# Tuning a nanobody against an acidic site on IMP dehydrogenase

A protein surface rich in carboxylates poses an awkward chemical problem. Aspartate and glutamate hold water tightly, and a binder that covers them must repay the cost of displacing it while also fitting the nonpolar groups in between. The site considered here, on bacterial inosine-5'-monophosphate (IMP) dehydrogenase, mixed acidic residues with alanine, valine, proline and threonine, mostly on a loop and neighbouring helices.

Target sequence: MKVADLMQTKLTTVDPEAPVAEAVQALAESHISALPVVDGRGRLVGVISTTDILTAAAETEDAGARERLFADTMVKEIMTPKPLTIAPDAEVKEAAQQMLYAEVHRLFVEEGGQLVGVISQSDIVRAVALAKI

Starting nanobody sequence: EVQLVESGGGVVQPGGSLRLSCAASGFTISKHNMYWYRQAAGIERELIASILRNGNTYYVDSVKGRFTISRDNSENTMYLQMNSLRAEDTGLYYCATYQLTNGRLRRVWGQGTLVTVSS

Structure prediction before any mutation:
Amino acid sequence: MKVADLMQTKLTTVDPEAPVAEAVQALAESHISALPVVDGRGRLVGVISTTDILTAAAETEDAGARERLFADTMVKEIMTPKPLTIAPDAEVKEAAQQMLYAEVHRLFVEEGGQLVGVISQSDIVRAVALAKI
Amino acid sequence: EVQLVESGGGVVQPGGSLRLSCAASGFTISKHNMYWYRQAAGIERELIASILRNGNTYYVDSVKGRFTISRDNSENTMYLQMNSLRAEDTGLYYCATYQLTNGRLRRVWGQGTLVTVSS
């Protein structure tokens, strides 16, 4: 069973220069906790998560600073750079092991320097439940 | 087709006022965050004001108290009321929004409208 067999390919992404408010809205509407940050060339340059946003908000000193965080701060300023990736031809077992060791719920799938998908703990659990693995 | 068309720019004396308009088509402005940017000669575009989907507004310090962003949902149009204009307010003014196209949140710009503040 390869990562490509289980990965999601219909991704929502955000550019690194977008305001944090756009990431907040996309996370809330998509029922997801992290967005891949992809530049104009299609390269994965980071991930912005609900945790990143909450951490940044918790570090603001007043309501004005929180307003600037959402409306003026760019995604690239608070995102996690260089997110963990895996190849589409890697084994699902390797993806599961990497998620456990790195304590992450998902891995982004890259091929030839391009983001091609995402595989999550939920994708693996679903495959087990459906007796695919 | 999503389009944004700015209007209302012109020449004005310091201390004067202008109202910029951003007419939107192809989407409903009340369902999106909307932004005003300004570009002075030789400088990158800078965000100056925003109105979020929920109606909350934000202004950079240089325009706060002088500029007011608003929208008219029945005309699908956003506005920027600019009062107490200064020479440093001279530049091209762009409206912008974000649209999800094929999984990518991409910024859509208008063409810009020129504001010149000079005596």
């Amino acid at each position: 069973m390869k990562v490509a067999d289980l990965m999601q390919t219909k991704l929502t992404t955000v550019d690194p220069e977008a305001p944090v408010a756009e990431a907040v809205q996309a996370l809330a509407e998509s029922h997801i906790s992290a967005l891949p940050v992809v530049d104009g060339r299609g390269r994965l340059v980071g991930v912005i998560s609900t945790t990143d946003i909450l951490t940044a908000a918790a570090e603001t000193e007043d309501a004005g600073a929180r307003e600037r965080l959402f409306a003026d701060t760019m995604v690239k300023e608070i995102m996690t750079p260089k997110p963990l990736t895996i190849a589409p031809d890697a084994e699902v077992k390797e993806a599961a092991q990497q998620m456990l060791y790195a304590e992450v719920h998902r891995l982004f799938v890259e091929e030839g320097g391009q983001l091609v998908g995402v595989i999550s703990q939920s994708d693996i659990v679903r495959a087990v439940a459906l007796a695919k693995i | 087709e999503v389009q944004l068309v700015e209007s209302g720019g012109g020449v004005v004396q310091p201390g004067g006022s202008l109202r910029l308009s951003c007419a939107a088509s192809g989407f409903t402005i009340s369902k999106h965050n909307m932004y005003w940017y300004r570009q002075a000669a030789g400088i990158e575009r800078e965000l100056i004001a925003s109105i979020l989907r929920n109606g909350n507004t934000y202004y950079v310090d240089s325009v706060k108290g002088r500029f007011t962003i608003s929208r008219d949902n029945s005309e699908n149009t956003m506005y920027l009321q600019m009062n107490s204009l200064r020479a440093e307010d001279t530049g091209l003014y762009y409206c912008a929004t974000y649209q999800l196209t094929n999984g990518r949140l991409r910024r859509v710009w208008g063409q810009g409208t020129l504001v010149t503040v000079s005596s």

All structures and binding effects described here were predicted by computer, and none was measured in an experiment. Residues are numbered sequentially along each chain, without an antibody numbering scheme. Each variant was made from, and compared with, the best design up to that point, called the reference.

## Tyr98Trp

Replacing Tyr98 in the binder's CDR3 with tryptophan made predicted binding stronger. The tyrosine had rested against target Ala18, Pro19 and Glu22. Tryptophan kept these partners and extended to Asp15 and Glu17, probably because its broader ring system could cover more of the loop. Elsewhere, binder Asn33 and Leu105 gained packing against target Glu22, and binder Arg104 formed a hydrogen bond to the backbone of target Asp39. This variant became the reference.

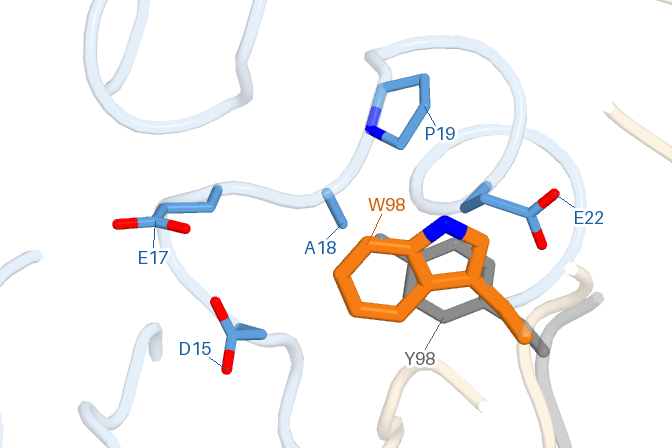
Tyr98Trp is shown with the old side chain in gray, the new one in orange, and target Asp15, Glu17, Ala18, Pro19 and Glu22 in blue. The close-ups each come from a single predicted structure, whose polar contacts are dashed; the text goes by what most predictions agree on, which may be fewer bonds.

## Trp98Leu

With leucine at binder position 98, predicted binding was much weaker. Tryptophan had spanned the target from Asp15 to Glu22, whereas this variant could not be placed reliably, leaving no new contacts to interpret. Leucine is hydrophobic but lacks a wide, flat face, which suggested that nonpolar character alone was insufficient here. Trp98 stayed.

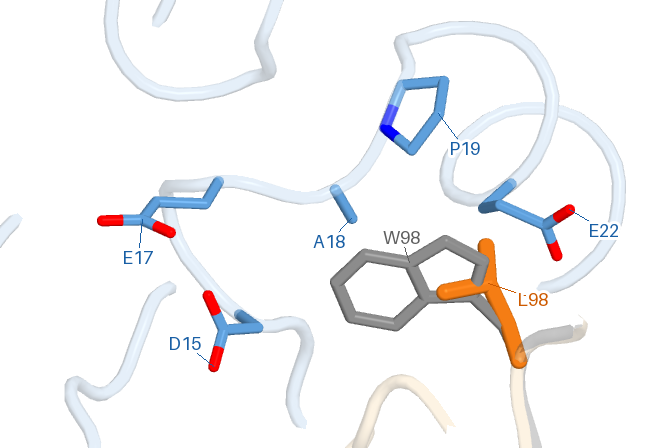
Trp98Leu is overlaid on the reference pose beside target Asp15, Glu17, Ala18, Pro19 and Glu22.

## Lys31Tyr

The Lys31Tyr mutation in the binder's CDR1 was predicted to impair binding. Lysine had only grazed target Gln25. Tyrosine made a hydrogen bond to that residue through its backbone, so the ring itself found no partner, while binder Tyr58 lost its packing against target Glu67. These small shifts did not clearly explain the result. Lys31 was retained.

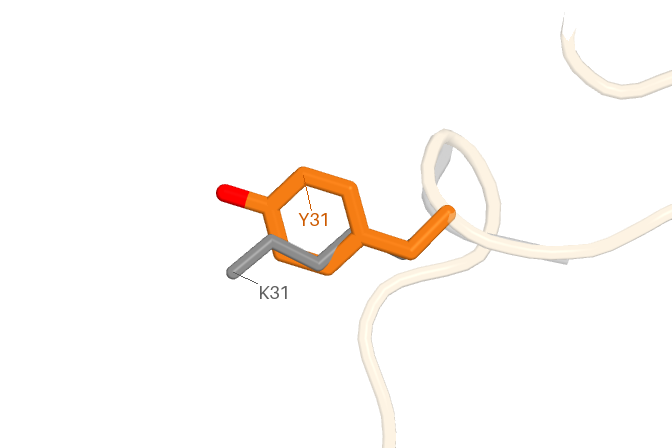
Lys31Tyr is shown with no target residue near enough to be drawn.

## Tyr35Lys

When Tyr35 in the binder's CDR1 became lysine, the modelled interface deteriorated sharply. Tyrosine had lain against target Pro19 and Glu22 and formed a hydrogen bond to the latter; the variant gave no dependable bound structure. A positive charge can look attractive beside a glutamate, but a flexible lysine probably could not replace a rigid ring that both packed and positioned a hydroxyl group. The mutation was discarded.

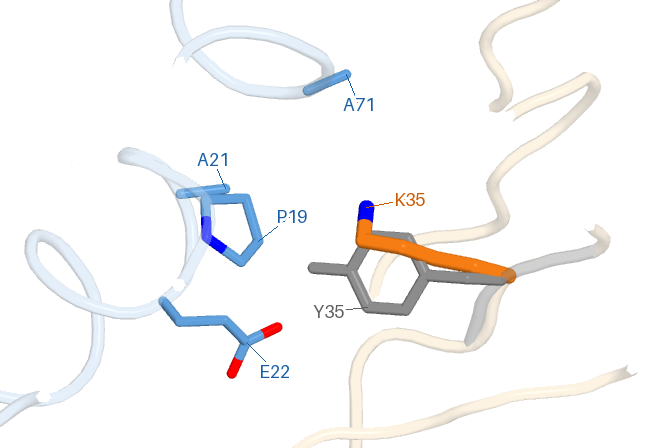
Tyr35Lys appears with target Pro19, Ala21, Glu22 and Ala71.

## Trp98His

Histidine in place of binder Trp98 was predicted to impair binding severely. The indole had covered target Ala18, Pro19 and the surrounding acidic residues, but with histidine the binding arrangement became uncertain. Although aromatic, histidine is smaller and more polar than tryptophan and may have offered too little packing surface. The reference kept tryptophan.

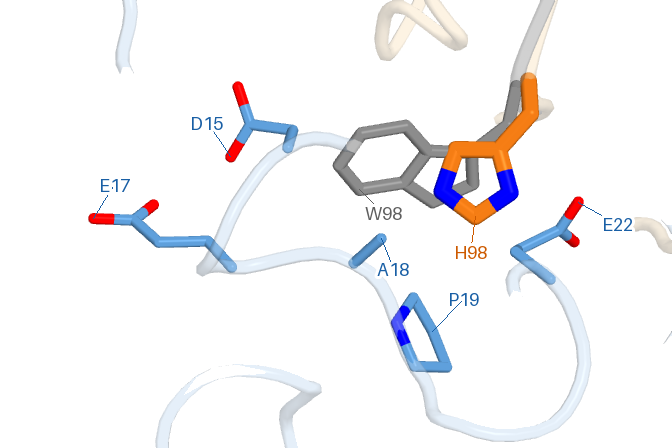
Trp98His is superimposed on the reference pose with target Asp15, Glu17, Ala18, Pro19 and Glu22.

## Asn33Tyr

Changing Asn33 in the binder's CDR1 to tyrosine left predicted binding far weaker. Asparagine had formed hydrogen bonds to Glu22 and Gln25 on a target helix and also nestled against Glu22. No trustworthy complex emerged for the variant. A compact amide can both donate and accept hydrogen bonds close to the backbone, a geometry that the much longer tyrosine was unlikely to reproduce. Asn33 remained.

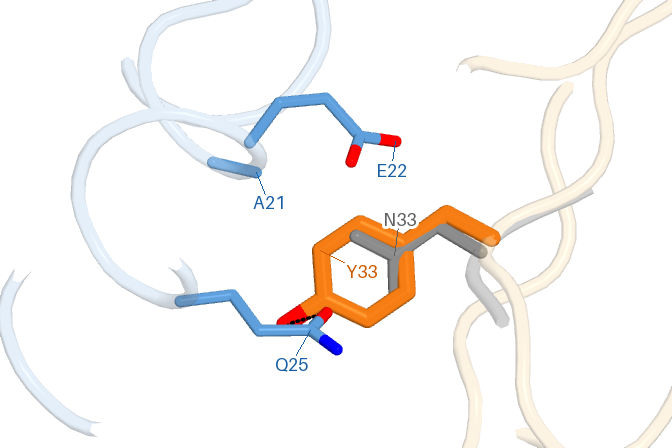
Asn33Tyr is drawn beside target Ala21, Glu22 and Gln25.

## Leu105Ile

Exchanging Leu105 in the binder's CDR3 for its isomer isoleucine improved the modelled interface. Both residues made a main-chain hydrogen bond with the backbone of target Thr13, but leucine packed against target Val14 and Glu22, whereas isoleucine lay against Thr12 and Val14. Isoleucine branches next to the backbone and favors extended conformations, which may have suited this strand-like pairing.

The gain came even though binder Asn33 lost its packing against target Glu22 and binder Arg104 lost its bond to target Asp39. The new reference carried Tyr98Trp + Leu105Ile.

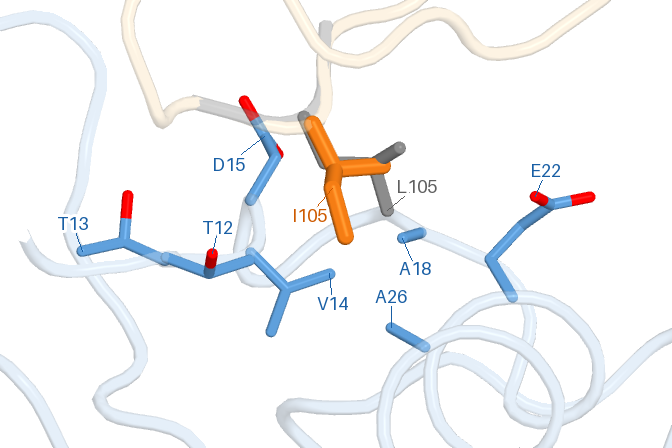
Leu105Ile is shown among target Thr12, Thr13, Val14, Asp15, Ala18, Glu22 and Ala26.

## Tyr58Ile

Isoleucine at position 58 in the binder's CDR2 made predicted binding much weaker. Tyr58 had stretched across the helical target residues Glu67, Arg68, Ala71 and Asp72, with a hydrogen bond to Asp72. Isoleucine reached only Glu67 and Ala71, and its side chain could not make that bond. Binder Lys64 also came near target Arg68, adding possible repulsion between positive charges. The reference was unchanged.

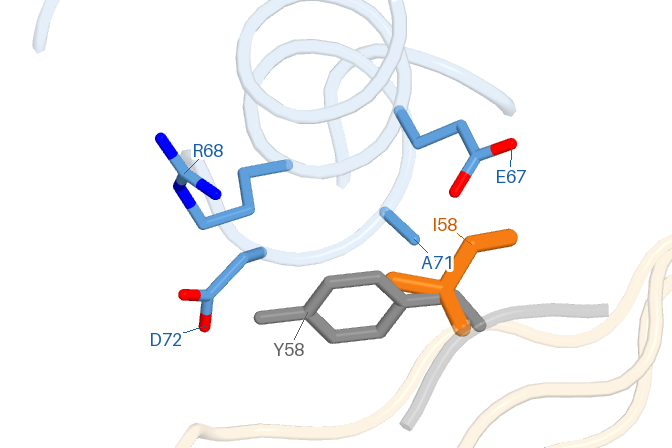
Tyr58Ile appears alongside target Glu67, Arg68, Ala71 and Asp72.

## Tyr58Asp

With aspartate replacing binder Tyr58, the modelled interface deteriorated greatly. Aspartate still touched target Arg68 and Ala71, but it placed a negative charge near Asp72, where tyrosine had made a hydrogen bond. Binder Asn33 regained packing against target Glu22, while binder Lys64 again approached target Arg68. Reduced coverage and charge repulsion probably both contributed, and the mutation was dropped.

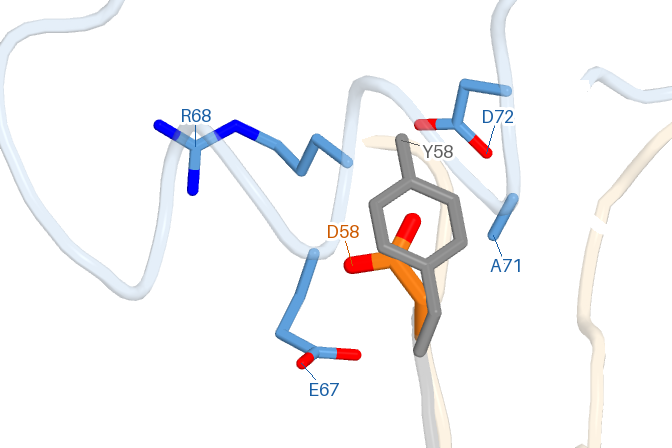
Tyr58Asp is drawn with target Glu67, Arg68, Ala71 and Asp72.

## Arg107Tyr

Substituting tyrosine for Arg107 in the binder's CDR3 was predicted to impair binding greatly. Arginine had formed a salt bridge with target Glu17, and the variant had no reliable position on the target. Neutral tyrosine could not balance the carboxylate's charge, so the missing ion pair was a plausible cause. Arg107 was kept.

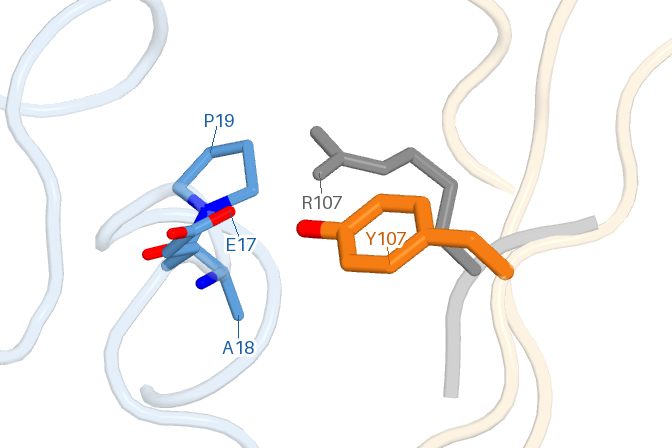
Arg107Tyr is overlaid on the reference pose near target Glu17, Ala18 and Pro19.

## Trp98His in the Leu105Ile background

Trp98His was tried again, now in a binder containing Ile105, and predicted binding was again far weaker. Tryptophan's contacts around target Pro19 gave way to an unresolved binding arrangement. The altered packing at binder position 105 apparently did not compensate for a smaller ring at 98, and the reference stood.

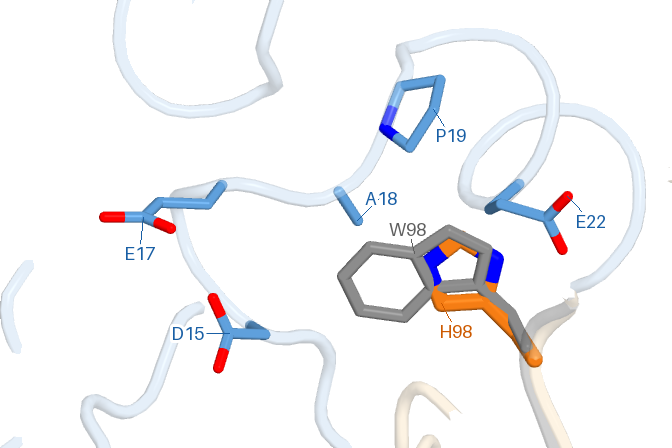
Trp98His is laid onto the pose of the Ile105 reference with target Asp15, Glu17, Ala18, Pro19 and Glu22.

## Trp98Ile

Putting isoleucine at binder position 98 caused the modelled interface to deteriorate severely. No credible placement survived the removal of the indole from target Asp15, Glu17, Ala18, Pro19 and Glu22. Taken together, the substitutions suggested a need for a large aromatic face: tyrosine supplied one, tryptophan supplied a larger one, and leucine, histidine and isoleucine fell short. Trp98 was retained.

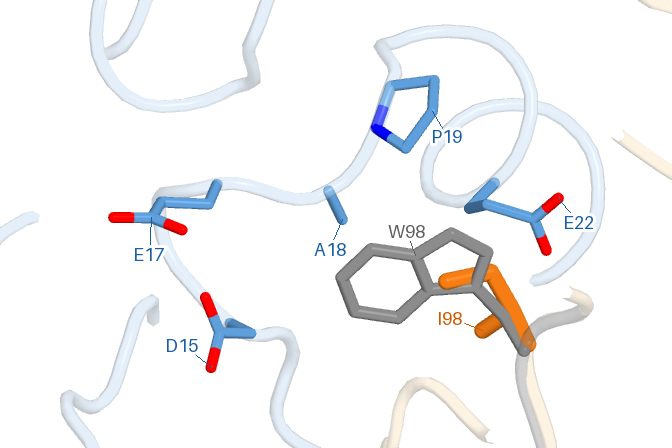
Trp98Ile is superimposed on the reference pose beside target Asp15, Glu17, Ala18, Pro19 and Glu22.

## Tyr58Glu

Glutamate in place of binder Tyr58 gave much weaker predicted binding. Longer than aspartate, it reached target Glu67 as well as Arg68 and Ala71, but this put like charges together at Glu67. Binder Lys64 again sat near target Arg68, and binder Arg104 recovered its bond to the backbone of target Asp39.

Isoleucine, aspartate and glutamate had all lost the packing and hydrogen bond with target Asp72. Since isoleucine is neutral, that shared loss was a likelier common explanation than added negative charge. Tyr58 stayed.

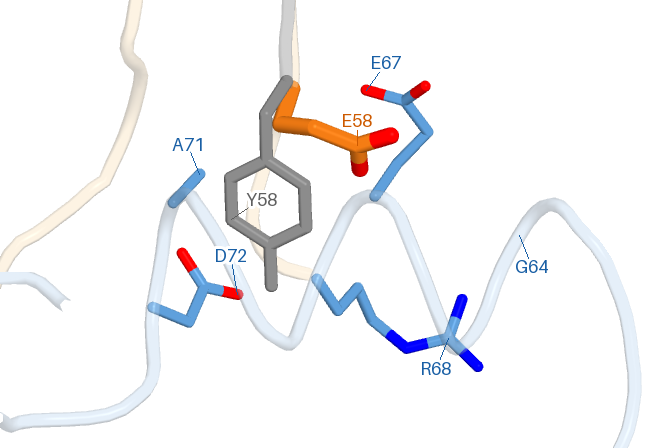
Tyr58Glu is shown with target Gly64, Glu67, Arg68, Ala71 and Asp72.

## Arg104His

The Arg104His mutation in the binder's CDR3 was predicted to improve binding. Arginine had merely brushed target Thr13, Gly40 and Gly42. Histidine formed a hydrogen bond to Thr13 and settled against Thr13, Val14, Asp15 and Val38.

Its neighbours gained contacts too. The backbone of binder Gly103 made a further hydrogen bond to target Thr13, and the backbone of binder Ile105 paired with that of target Asp15. Farther away, binder Asn33 packed against target Glu22 again. The compact ring probably let CDR3 lie more snugly along the target loop, outweighing any benefit of arginine's charge. This variant became the reference.

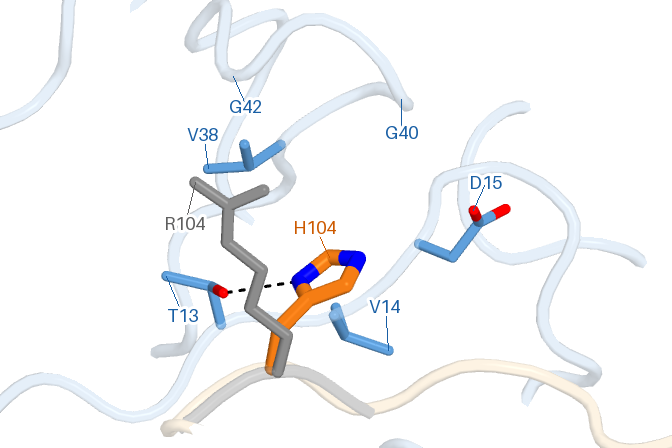
Arg104His appears among target Thr13, Val14, Asp15, Val38, Gly40 and Gly42.

## Leu52Phe

Phenylalanine at position 52 in the binder's CDR2 left predicted binding essentially unchanged. Leucine had scarcely reached target Ala21, while phenylalanine rested against Ala21 and Ala71. Target Gln25 gained a hydrogen bond from binder Arg53 but lost one with the backbone of binder Lys31. The changes may have offset one another, or the extra packing may have been worth little. The reference kept Leu52.

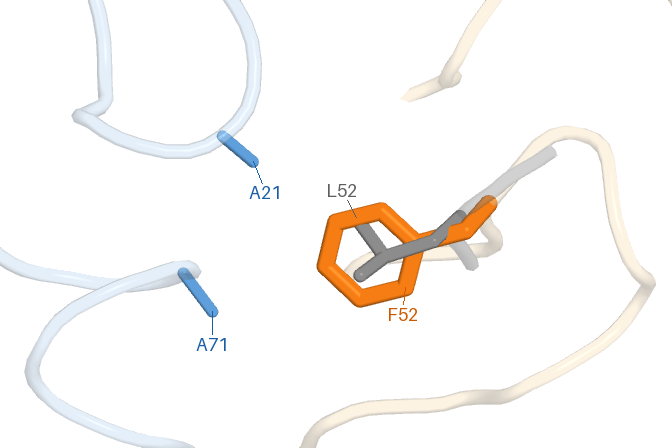
Leu52Phe is drawn next to target Ala21 and Ala71.

## Asn33Met

When binder Asn33 became methionine, the modelled interface deteriorated sharply. Methionine touched target Ala21, but asparagine's hydrogen bonds to Glu22 and Gln25 disappeared. Binder Lys31 also lost its backbone bond to target Gln25, and binder Tyr35 and Ile105 lost packing against target Glu22 and Thr12, respectively. A new hydrogen bond from binder Arg53 to target Gln25 did not compensate. As with tyrosine, a larger side chain lacking the amide seemed poorly matched to this polar spot, so Asn33 remained.

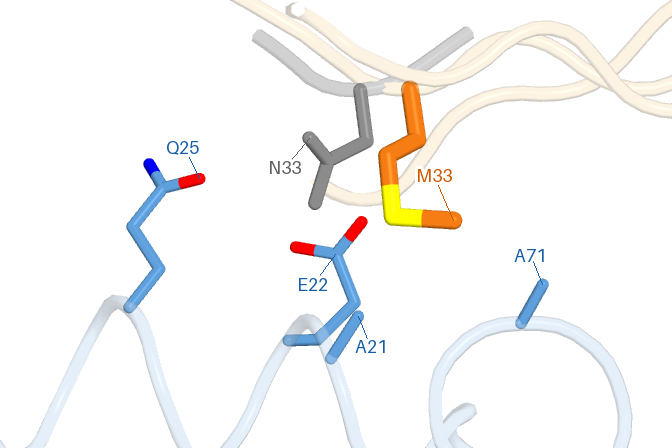
Asn33Met is shown beside target Ala21, Glu22, Gln25 and Ala71.

## Ile105Ser

Serine at binder position 105 made predicted binding weaker. It preserved the main-chain pairing with target Thr13, and a side-chain hydrogen bond to the backbone of target Asp15 replaced the main-chain bond there. However, isoleucine's packing against target Thr12 and Val14 was gone. Binder His104 also lost packing against target Val14 and Asp15, and binder Gly103 lost its additional bond to target Thr13. Nonpolar bulk at 105 probably helped seat this whole segment. The mutation was not carried forward.

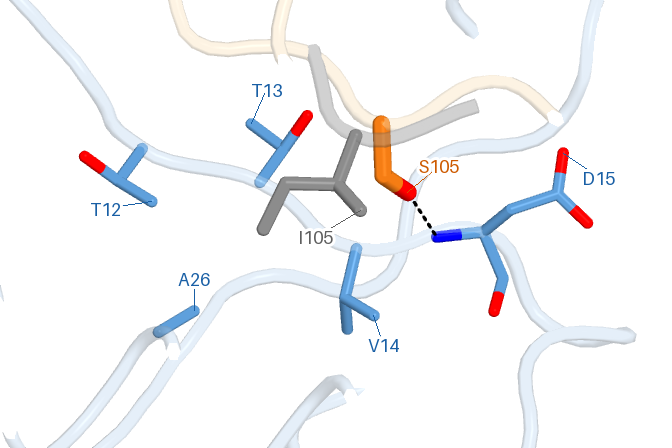
Ile105Ser appears with target Thr12, Thr13, Val14, Asp15 and Ala26.

## Tyr98Trp + Arg104His + Leu105Ile

The best design overall carried Tyr98Trp + Arg104His + Leu105Ile, all in CDR3. Its predicted binding was much stronger than that of the starting nanobody, and its interface was modelled with confidence.

Final sequence: EVQLVESGGGVVQPGGSLRLSCAASGFTISKHNMYWYRQAAGIERELIASILRNGNTYYVDSVKGRFTISRDNSENTMYLQMNSLRAEDTGLYYCATWQLTNGHIRRVWGQGTLVTVSS

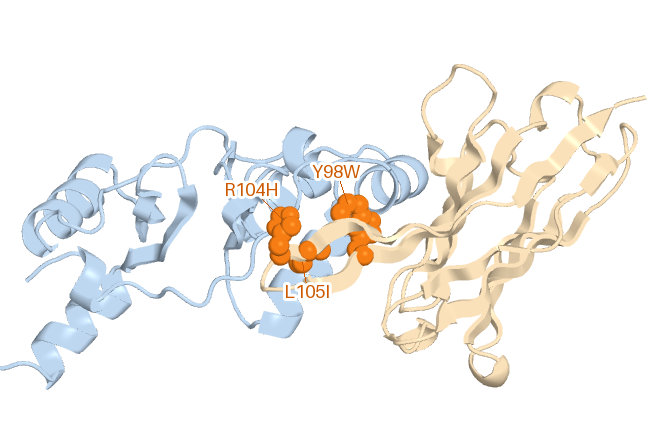
The whole final complex is shown with the target in pale blue, the binder in pale orange, and the side chains of Tyr98Trp + Arg104His + Leu105Ile as orange spheres.

## What this target wanted from a binder

The predictions favored a CDR3 fitted closely to the target loop. This meant a broad aromatic side chain at binder position 98, best supplied by tryptophan, over target Ala18 and Pro19. It also meant a compact, hydrogen-bonding histidine at 104 and a branched, nonpolar isoleucine at 105, supporting backbone pairing with target Thr13 and Asp15.

Around that segment, the predictions favored specific partners for the target's carboxylates: the short amide of binder Asn33 and the phenol of Tyr35 for Glu22, the phenol of binder Tyr58 for Asp72, and the positive charge of binder Arg107 for Glu17. Binder Arg53 also formed a salt bridge with target Glu29, and framework Leu47 packed against target Asp72, though neither was tested by mutation.

The changes to avoid, as modelled, were smaller side chains at binder position 98, bulkier ones at 33, serine at 105, acidic or aliphatic replacements at 58, and loss of the charge at 107. Extra aromatic rings at 31 and 52 brought no predicted benefit, and lysine at 35 was strongly disfavored despite the acidic surface. Across the site, the predictions favored charge and bulk only where the side chain also fitted the local shape and hydrogen-bonding groups.